The target is a DUF1844 domain-containing protein from a Poribacteria bacterium.

Target sequence: MEETTAQEETQHLPPVDFVSYLANLVETGRLYLNGIPDPETEEVVINLPLVKHIIDTIEMLEEKTKGNLTAPEANFLANTLYELRMGYVRALSRHEAAAQEETTTEETAEEIPADEETDKDTAVGESEGAS

Starting binder sequence: GSFSAESEEFQKAMRKFAEQLIDLAENVFEDDPEAEEYVRKLLEGASGENPEESLYKLLDFLEEQLEKDDSEDIRRLHDRVEELVELYDEFEQN

Backbone model:
Amino acid sequence: MEETTAQEETQHLPPVDFVSYLANLVETGRLYLNGIPDPETEEVVINLPLVKHIIDTIEMLEEKTKGNLTAPEANFLANTLYELRMGYVRALSRHEAAAQEETTTEETAEEIPADEETDKDTAVGESEGAS
Amino acid sequence: GSFSAESEEFQKAMRKFAEQLIDLAENVFEDDPEAEEYVRKLLEGASGENPEESLYKLLDFLEEQLEKDDSEDIRRLHDRVEELVELYDEFEQN
């Protein structure tokens, strides 16, 4: 049970309070929601699973702190969780629409019945340019 | 049929939004238990089987409340319900 040793050795860390901690979580969630440039490709990469993880973390903190938050703390938590969750669900909707667009294009090209070989290809087989 | 994880996440999100707005409504209507209960039932409906009907009834009710008492708290609750309507409309289009 060595739960507090490292904390006590750090003298110059900024003060820890609940709102500051939540603000960091929310900001991290917003970064993943808006997207972060991939340092190798420079493409903006949205990471919705990590946004959901941040949302779940804030929800867990809400439950663990129930009845123990000041009104400003509870208000900050509720407002930021609401906004992050709203952005997440809207982004999920846009992500699904984009995936459907790509899939439909690819499926249309691959679902052309190439496997559905037609027995009526004799006219095509008569492309006599090669023979 | 074509149920997806997106639909499950949307329904979960609507329930969580409803829970948060119910808490806000408890403060907004603390001196009007009938209004609080009505708003609570509509928010529960918004996260359940008939979100569209519940959300629009809720908007109508809040607009009536704002005509009687133009309070910042009721305005804030109204704004958030409008956001849920927009979210629902976006989800229905996608």
């Amino acid at each position: 049970m060595e739960e507090t040793t490292a904390q006590e050795e750090t003298q110059h860390l900024p003060p820890v309070d609940f709102v500051s901690y939540l603000a960091n979580l929310v900001e991290t969630g917003r970064l993943y929601l808006n997207g972060i440039p991939d340092p190798e490709t420079e493409e903006v990469v949205i990471n919705l699973p990590l946004v959901k993880h941040i949302i779940d973390t804030i929800e867990m903190l809400e439950e663990k702190t129930k009845g123990n938050l000041t009104a400003p703390e509870a208000n900050f938590l509720a407002n930021t969780l609401y906004e992050l969750r709203m952005g997440y669900v809207r982004a999920l909707s846009r992500h699904e629409a984009a995936a459907q667009e790509e899939t439909t294009t690819e499926e249309t090209a691959e679902e052309i019945p190439a496997d559905e070989e037609t027995d009526k290809d004799t006219a095509v087989g008569e492309s006599e340019g090669a023979s | 049929g074509s149920f997806s994880a997106e639909s499950e996440e949307f329904q979960k999100a609507m329930r969580k939004f409803a829970e948060q707005l119910i808490d806000l409504a408890e403060n907004v209507f603390e001196d009007d238990p009938e209004a609080e209960e009505y708003v609570r039932k509509l928010l529960e409906g918004a996260s359940g089987e008939n979100p569209e009907e519940s959300l629009y009834k809720l908007l109508d009710f809040l607009e009536e409340q704002l005509e009687k008492d133009d309070s910042e708290d009721i305005r804030r609750l109204h704004d958030r319900v409008e956001e849920l309507v927009e979210l629902y409309d976006e989800f229905e289009q996608n």

All structures and binding outcomes here are computational predictions, with nothing measured in the lab.

Step 1 made three swaps in the binder's first helix, E9K, A13R and Q20K, and predicted binding was reduced. Glu9 had formed a salt bridge with target Lys52, Ala13 had rested against target Arg85 and Val89, and Gln20 had hydrogen-bonded to the target's Arg85 and the backbone of its Ala78. The binder shifted to a different pose, where none of the new side chains held a lasting contact. Positive charges facing Lys52 and Arg85 may have been repelled, though no single swap could be blamed. The starting design remained the parent sequence.

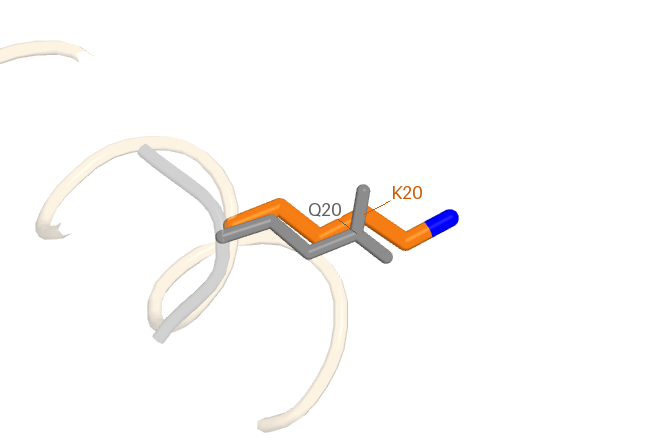
Q20K, with the old binder laid onto the new pose and no target residue near enough to draw; close-ups show old side chains in gray, new ones in orange and target residues in blue. These views use one predicted model apiece and draw its polar contacts as dashes; the discussion ignores those that don't recur across predictions.

Step 2 combined F17N and Q20G in the first helix with R76S in the fourth. Predicted binding was essentially unchanged, and the swaps were not kept. Phe17 had lain against target Tyr82, Arg85 and Met86. Asn17 lost Met86 but added hydrogen bonds to Arg85 and the Tyr82 backbone, which may have offset the loss of Gln20's bonds. Binder Arg76 had only grazed target Asn79, so serine had little to give up.

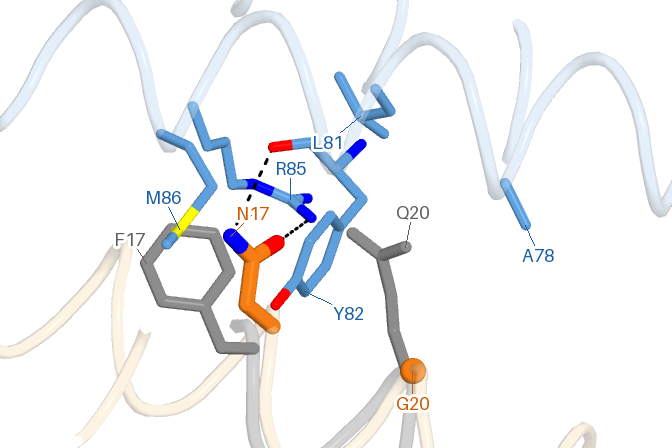
F17N and Q20G beside target Ala78, Leu81, Tyr82, Arg85 and Met86.

With L87I, in the fourth helix, step 3 gave weaker predicted binding and was dropped. Ile87 kept leucine's contacts with target Met86 and Val89 and also reached Arg90. Elsewhere, binder Ala13 stopped packing against target Arg85, as did binder Glu90 against Arg90. The differently branched side chain may have nudged the helices out of their fit.

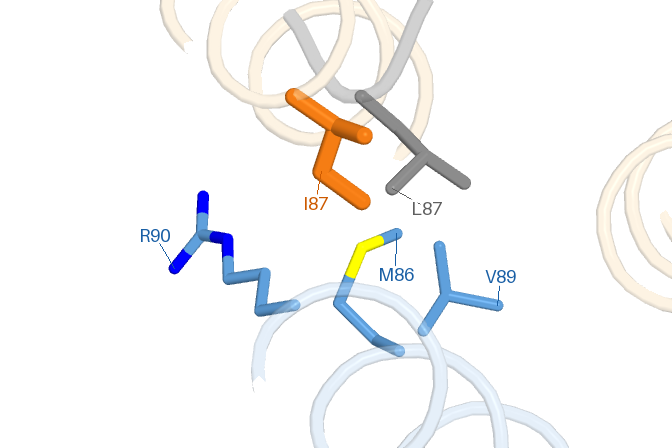
L87I with target Met86, Val89 and Arg90.

Step 4 tried L21A, E86Q and N94S together, and predicted binding was far weaker. No reliable pose emerged, so there were no new contacts to compare. In the parent sequence, which stayed in place, Leu21 had brushed target Tyr82, Glu86 had paired with target Arg90, and Asn94 had hydrogen-bonded to target Ser93. Losing the charge pair or loosening the binder's own packing could have contributed, but the effects could not be separated.

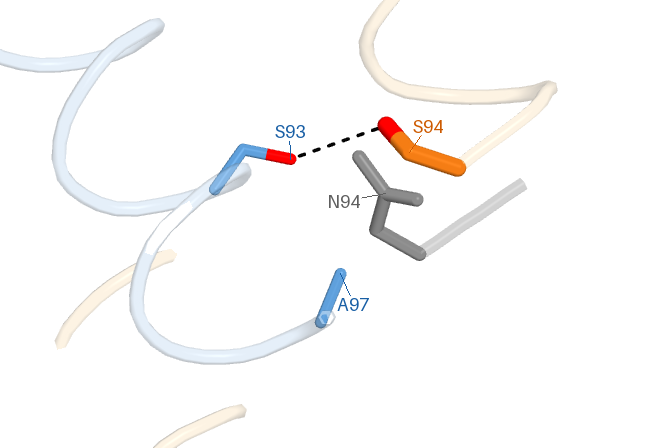
N94S near target Ser93 and Ala97.

F17H, in step 5, sharply reduced predicted binding and was discarded. The binder could no longer be placed with confidence. Histidine's polar ring may have been a poor substitute for phenylalanine against target Tyr82, Arg85 and Met86. Polarity alone seemed an incomplete explanation, since the smaller asparagine had been tolerated there, albeit alongside other swaps.

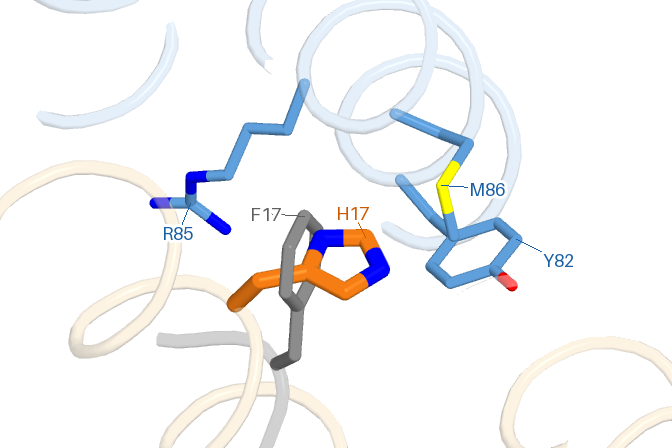
F17H with target Tyr82, Arg85 and Met86.

In step 6, K16A left predicted binding about where it was. Lys16, in the first helix, had leaned on target Arg85, and alanine still did so. The long chain and its charge apparently offered little net benefit. The parent sequence kept its lysine.

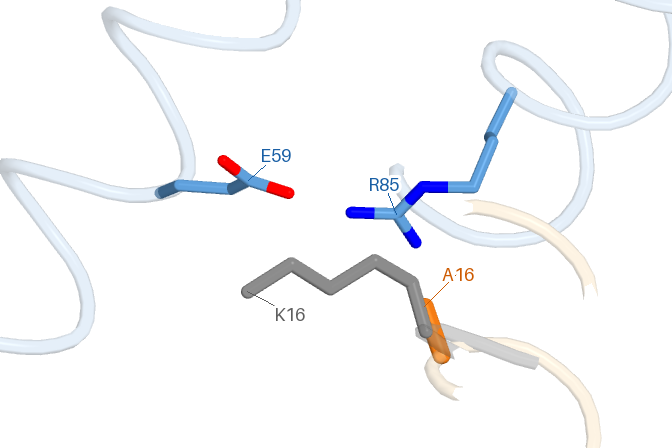
K16A near target Glu59 and Arg85.

Step 7 tested E9M alone, and predicted binding was weaker. Methionine retained the contact with target Leu92 and added Tyr88, but it could not form glutamate's salt bridge with Lys52. Binder Glu90 also stopped packing against target Arg90. Taken with step 1, this suggested that a negative charge was worth more at position 9 than extra hydrophobic surface, and Glu9 stayed.

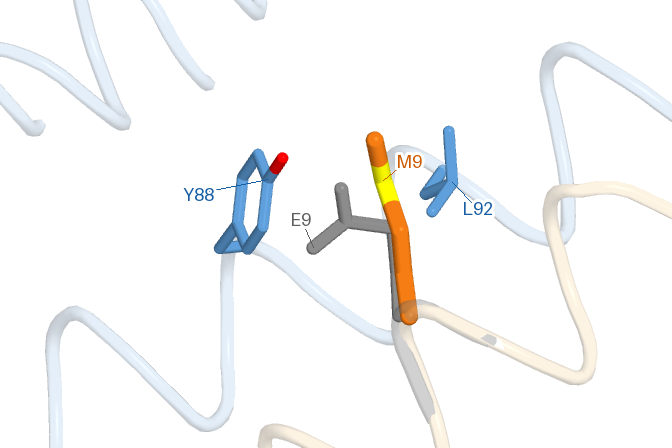
E9M with target Tyr88 and Leu92, the old binder laid onto the new pose.

Step 8 brought together F17L, Q20M and L87I, with no real change in predicted binding. Leu17 kept phenylalanine's partners and extended to target Val89. Met20 traded glutamine's hydrogen bonds for packing against target Leu81, Tyr82 and Arg85, while Ile87 again reached Arg90. Since L87I had been unfavorable alone, the first-helix swaps may have compensated for it. None was carried forward.

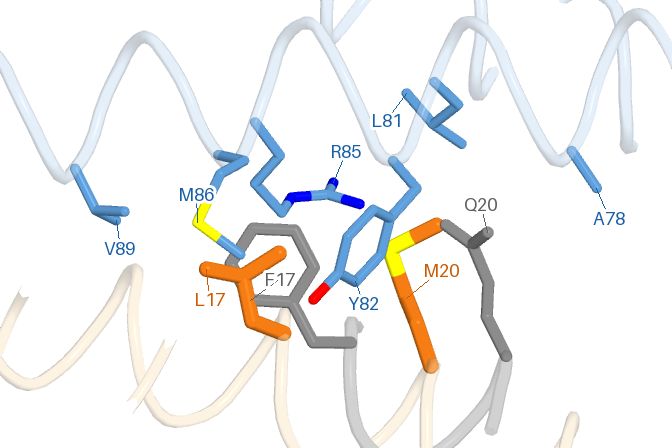
F17L and Q20M among target Ala78, Leu81, Tyr82, Arg85, Met86 and Val89.

Step 9 was the single swap F17I, and predicted binding improved. Isoleucine held on to target Tyr82, Arg85 and Met86 and added Val89. Its neighbors rearranged too: binder Met14 gained Val89 and Ala13 moved from Arg85 to Tyr88, while Glu6 and Glu9 lost some packing. A compact hydrophobic side chain probably let the first helix settle more closely against the target than the ring had. This design became the parent sequence.

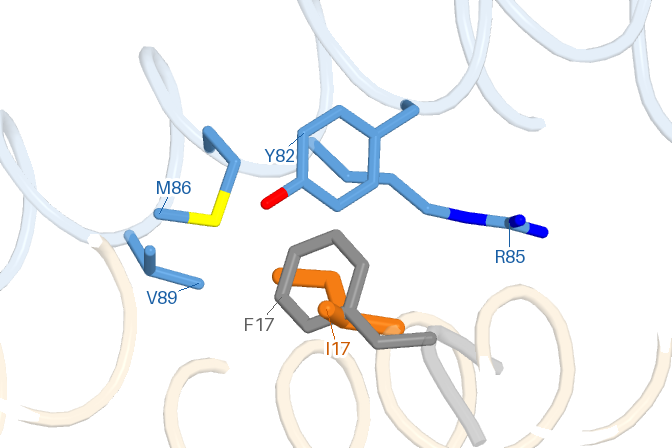
F17I against target Tyr82, Arg85, Met86 and Val89.

Predicted binding was reduced by R80F, the fourth-helix swap in step 10. Phe80 preserved both the packing against target Tyr82 and the hydrogen bond to it from the binder's backbone, but lacked arginine's hydrogen bond to target Asn79. Binder Glu9 also lost its packing with target Lys52. The site appeared to need a polar tip as well as bulk, so Arg80 was retained.

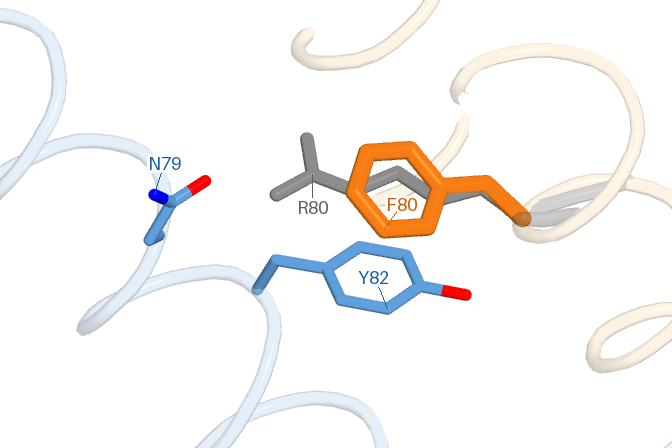
R80F with target Asn79 and Tyr82, the old binder laid onto the new pose.

Step 11, E90N, made no appreciable difference to predicted binding and was set aside. In this parent sequence, Glu90 of the fourth helix formed a salt bridge with target Arg94, whereas asparagine found no regular partner. Either that bridge contributed little, or a new contact between binder Glu83 and target Met86 made up for it.

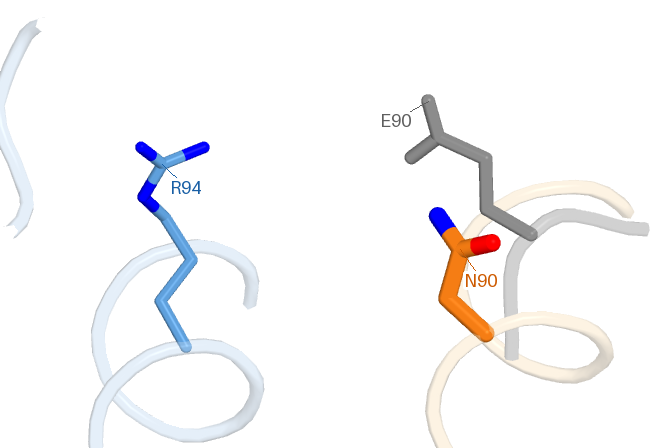
E90N near target Arg94.

After A13V in step 12, predicted binding was stronger. Alanine had been touching only target Tyr88, while valine reached Arg85, Tyr88 and Val89, and binder Glu9 regained its salt bridge with target Lys52. The added methyl groups likely filled spare room without bringing the length or charge of the arginine from step 1. Val13 joined Ile17 in the parent sequence.

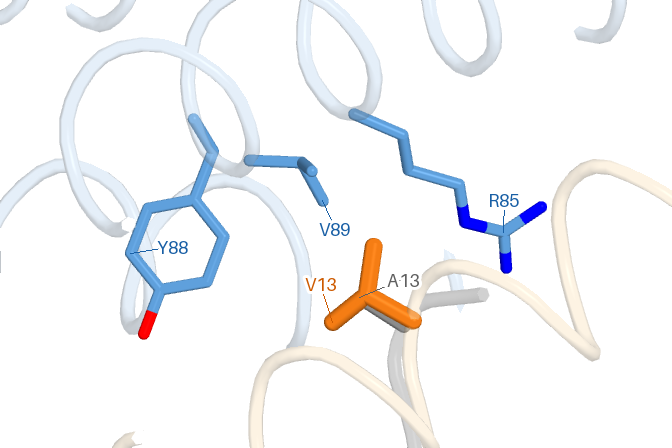
A13V against target Arg85, Tyr88 and Val89.

Step 13 made F3S in the binder's N-terminal loop, and predicted binding was unchanged. Phenylalanine had no persistent contact with the target, and serine only skimmed target Glu96. The position seemed peripheral, and the swap was not adopted.

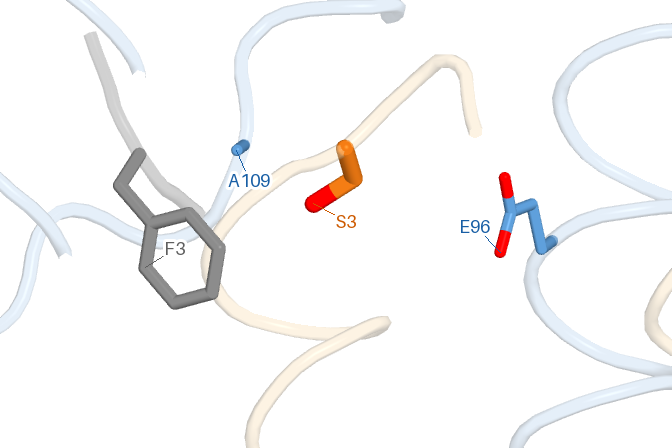
F3S with target Glu96 and Ala109, the old binder laid onto the new pose.

Step 14 combined G48E, L87V and N94Q, and predicted binding was improved. The contacts did not explain why. Loop position 48 stayed clear of the target, Val87 met target Met86, Val89 and Arg90 just as leucine did in the parent sequence, and Gln94 rested on target Ala97 as asparagine had. The smaller valine might have fitted more comfortably than leucine or isoleucine, but it was never tested alone. All three swaps entered the parent sequence.

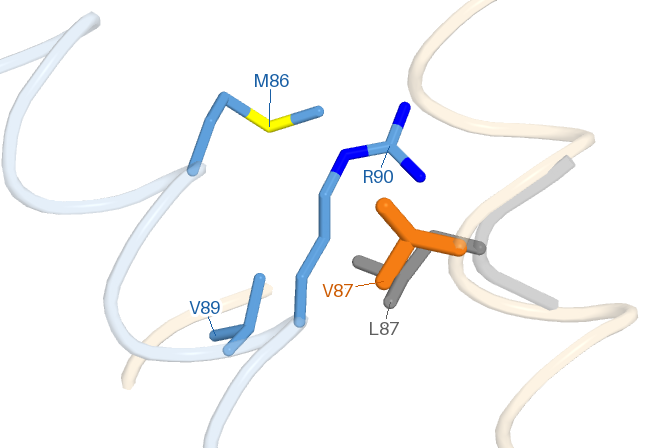
L87V with target Met86, Val89 and Arg90, the old binder laid onto the new pose.

L24Q followed in step 15, and predicted binding held level. Neither leucine nor glutamine at this first-helix position engaged the target consistently. Binder Glu83 picked up packing against target Tyr82 without evident benefit, and Leu24 was kept.

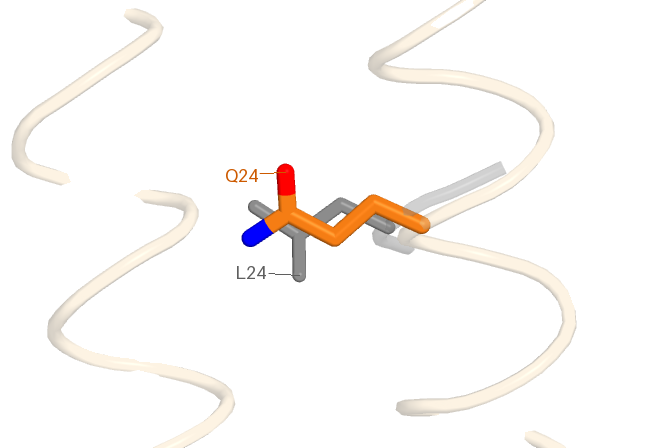
L24Q, with no target residue close enough to be drawn.

For E6I, in step 16, predicted binding was about the same. Glu6, early in the first helix, had hydrogen-bonded to target His95 but also sat near the like-charged Glu96. Isoleucine gave up both and leaned on target Leu92 instead, while binder Glu90 lost a salt bridge with target Arg90. Gains and losses plausibly cancelled, and the parent sequence was left alone.

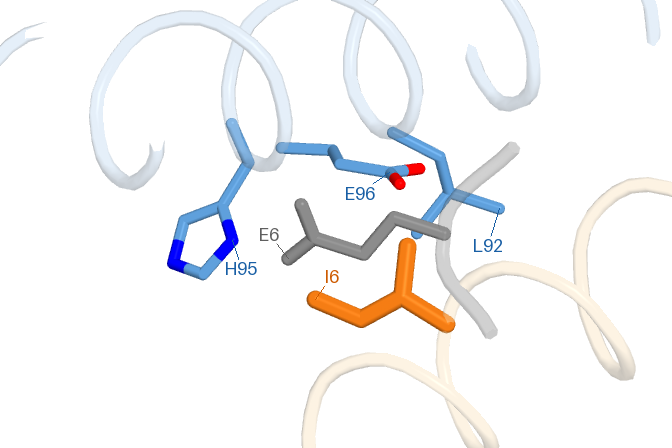
E6I near target Leu92, His95 and Glu96.

Step 17 introduced M14Q in the first helix, which weakened predicted binding. Methionine had packed against target Val89, and glutamine hardly reached it. New contacts from binder Glu83 and Leu84 to target Met86 did not make up the difference. A polar amide was probably a poor partner for the nonpolar valine, so Met14 remained.

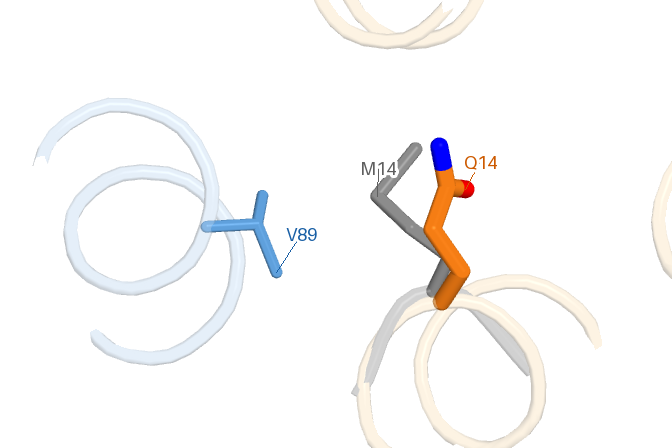
M14Q beside target Val89.

In step 18, E92M left predicted binding effectively unchanged and was not taken up. Neither side chain at this fourth-helix position kept hold of the target. Binder Gln94 gained a hydrogen bond to target Ser93, while binder Glu86 and Glu90 lost their salt bridges with target Arg90, suggesting that those bridges were not individually decisive.

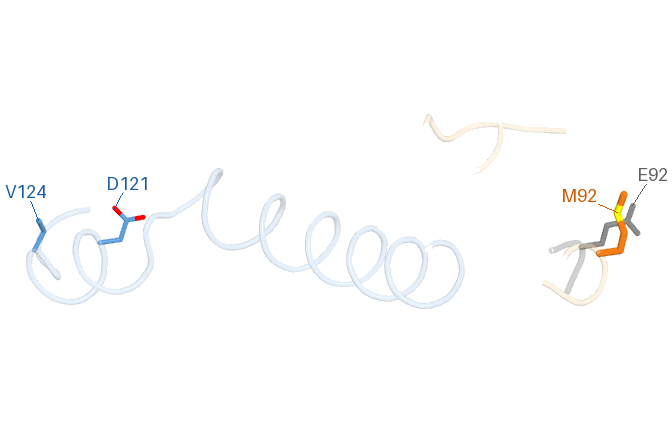
E92M with target Asp121 and Val124.

The best design overall came from step 14 and carried A13V, F17I, G48E, L87V and N94Q. Its predicted binding was far stronger than that of the starting design, and its interface was modelled with confidence.

Final binder sequence: GSFSAESEEFQKVMRKIAEQLIDLAENVFEDDPEAEEYVRKLLEGASEENPEESLYKLLDFLEEQLEKDDSEDIRRLHDRVEELVEVYDEFEQQ

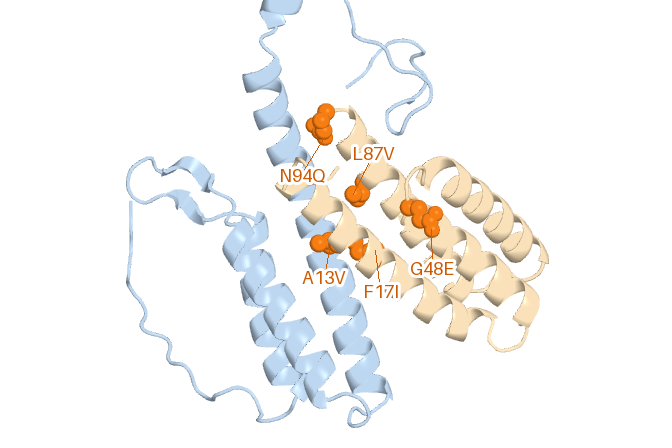
The whole final complex, with the target in pale blue, the binder in pale orange and the side chains that differ from the start as orange spheres.

The predictions favored a binder whose first and fourth helices covered the target's Tyr82, Arg85, Met86, Tyr88 and Val89 with hydrophobic side chains of modest size. The clearest preferences were for isoleucine at binder position 17, valine at 13 and methionine at 14. Valine at 87 belonged to the best design, though its own contribution was uncertain.

Around that center, the predictions favored an acid at binder position 9 facing target Lys52, and arginine at 80 to bond with target Asn79 while lying against Tyr82. Binder Gln20 bonded to the target's Ala78 and Arg85, and Glu86 and Glu90 paired with its Arg90, but these interactions looked more replaceable. Binder positions 3, 6, 16, 24, 90 and 92 each tolerated the single swap tried there.

The changes to avoid, on these predictions, were histidine at 17 above all, then glutamine at 14, methionine at 9, phenylalanine at 80 and isoleucine at 87 on its own. Placing positive charges together at 9, 13 and 20 was also disfavored, as was, much more strongly, the combination of L21A, E86Q and N94S.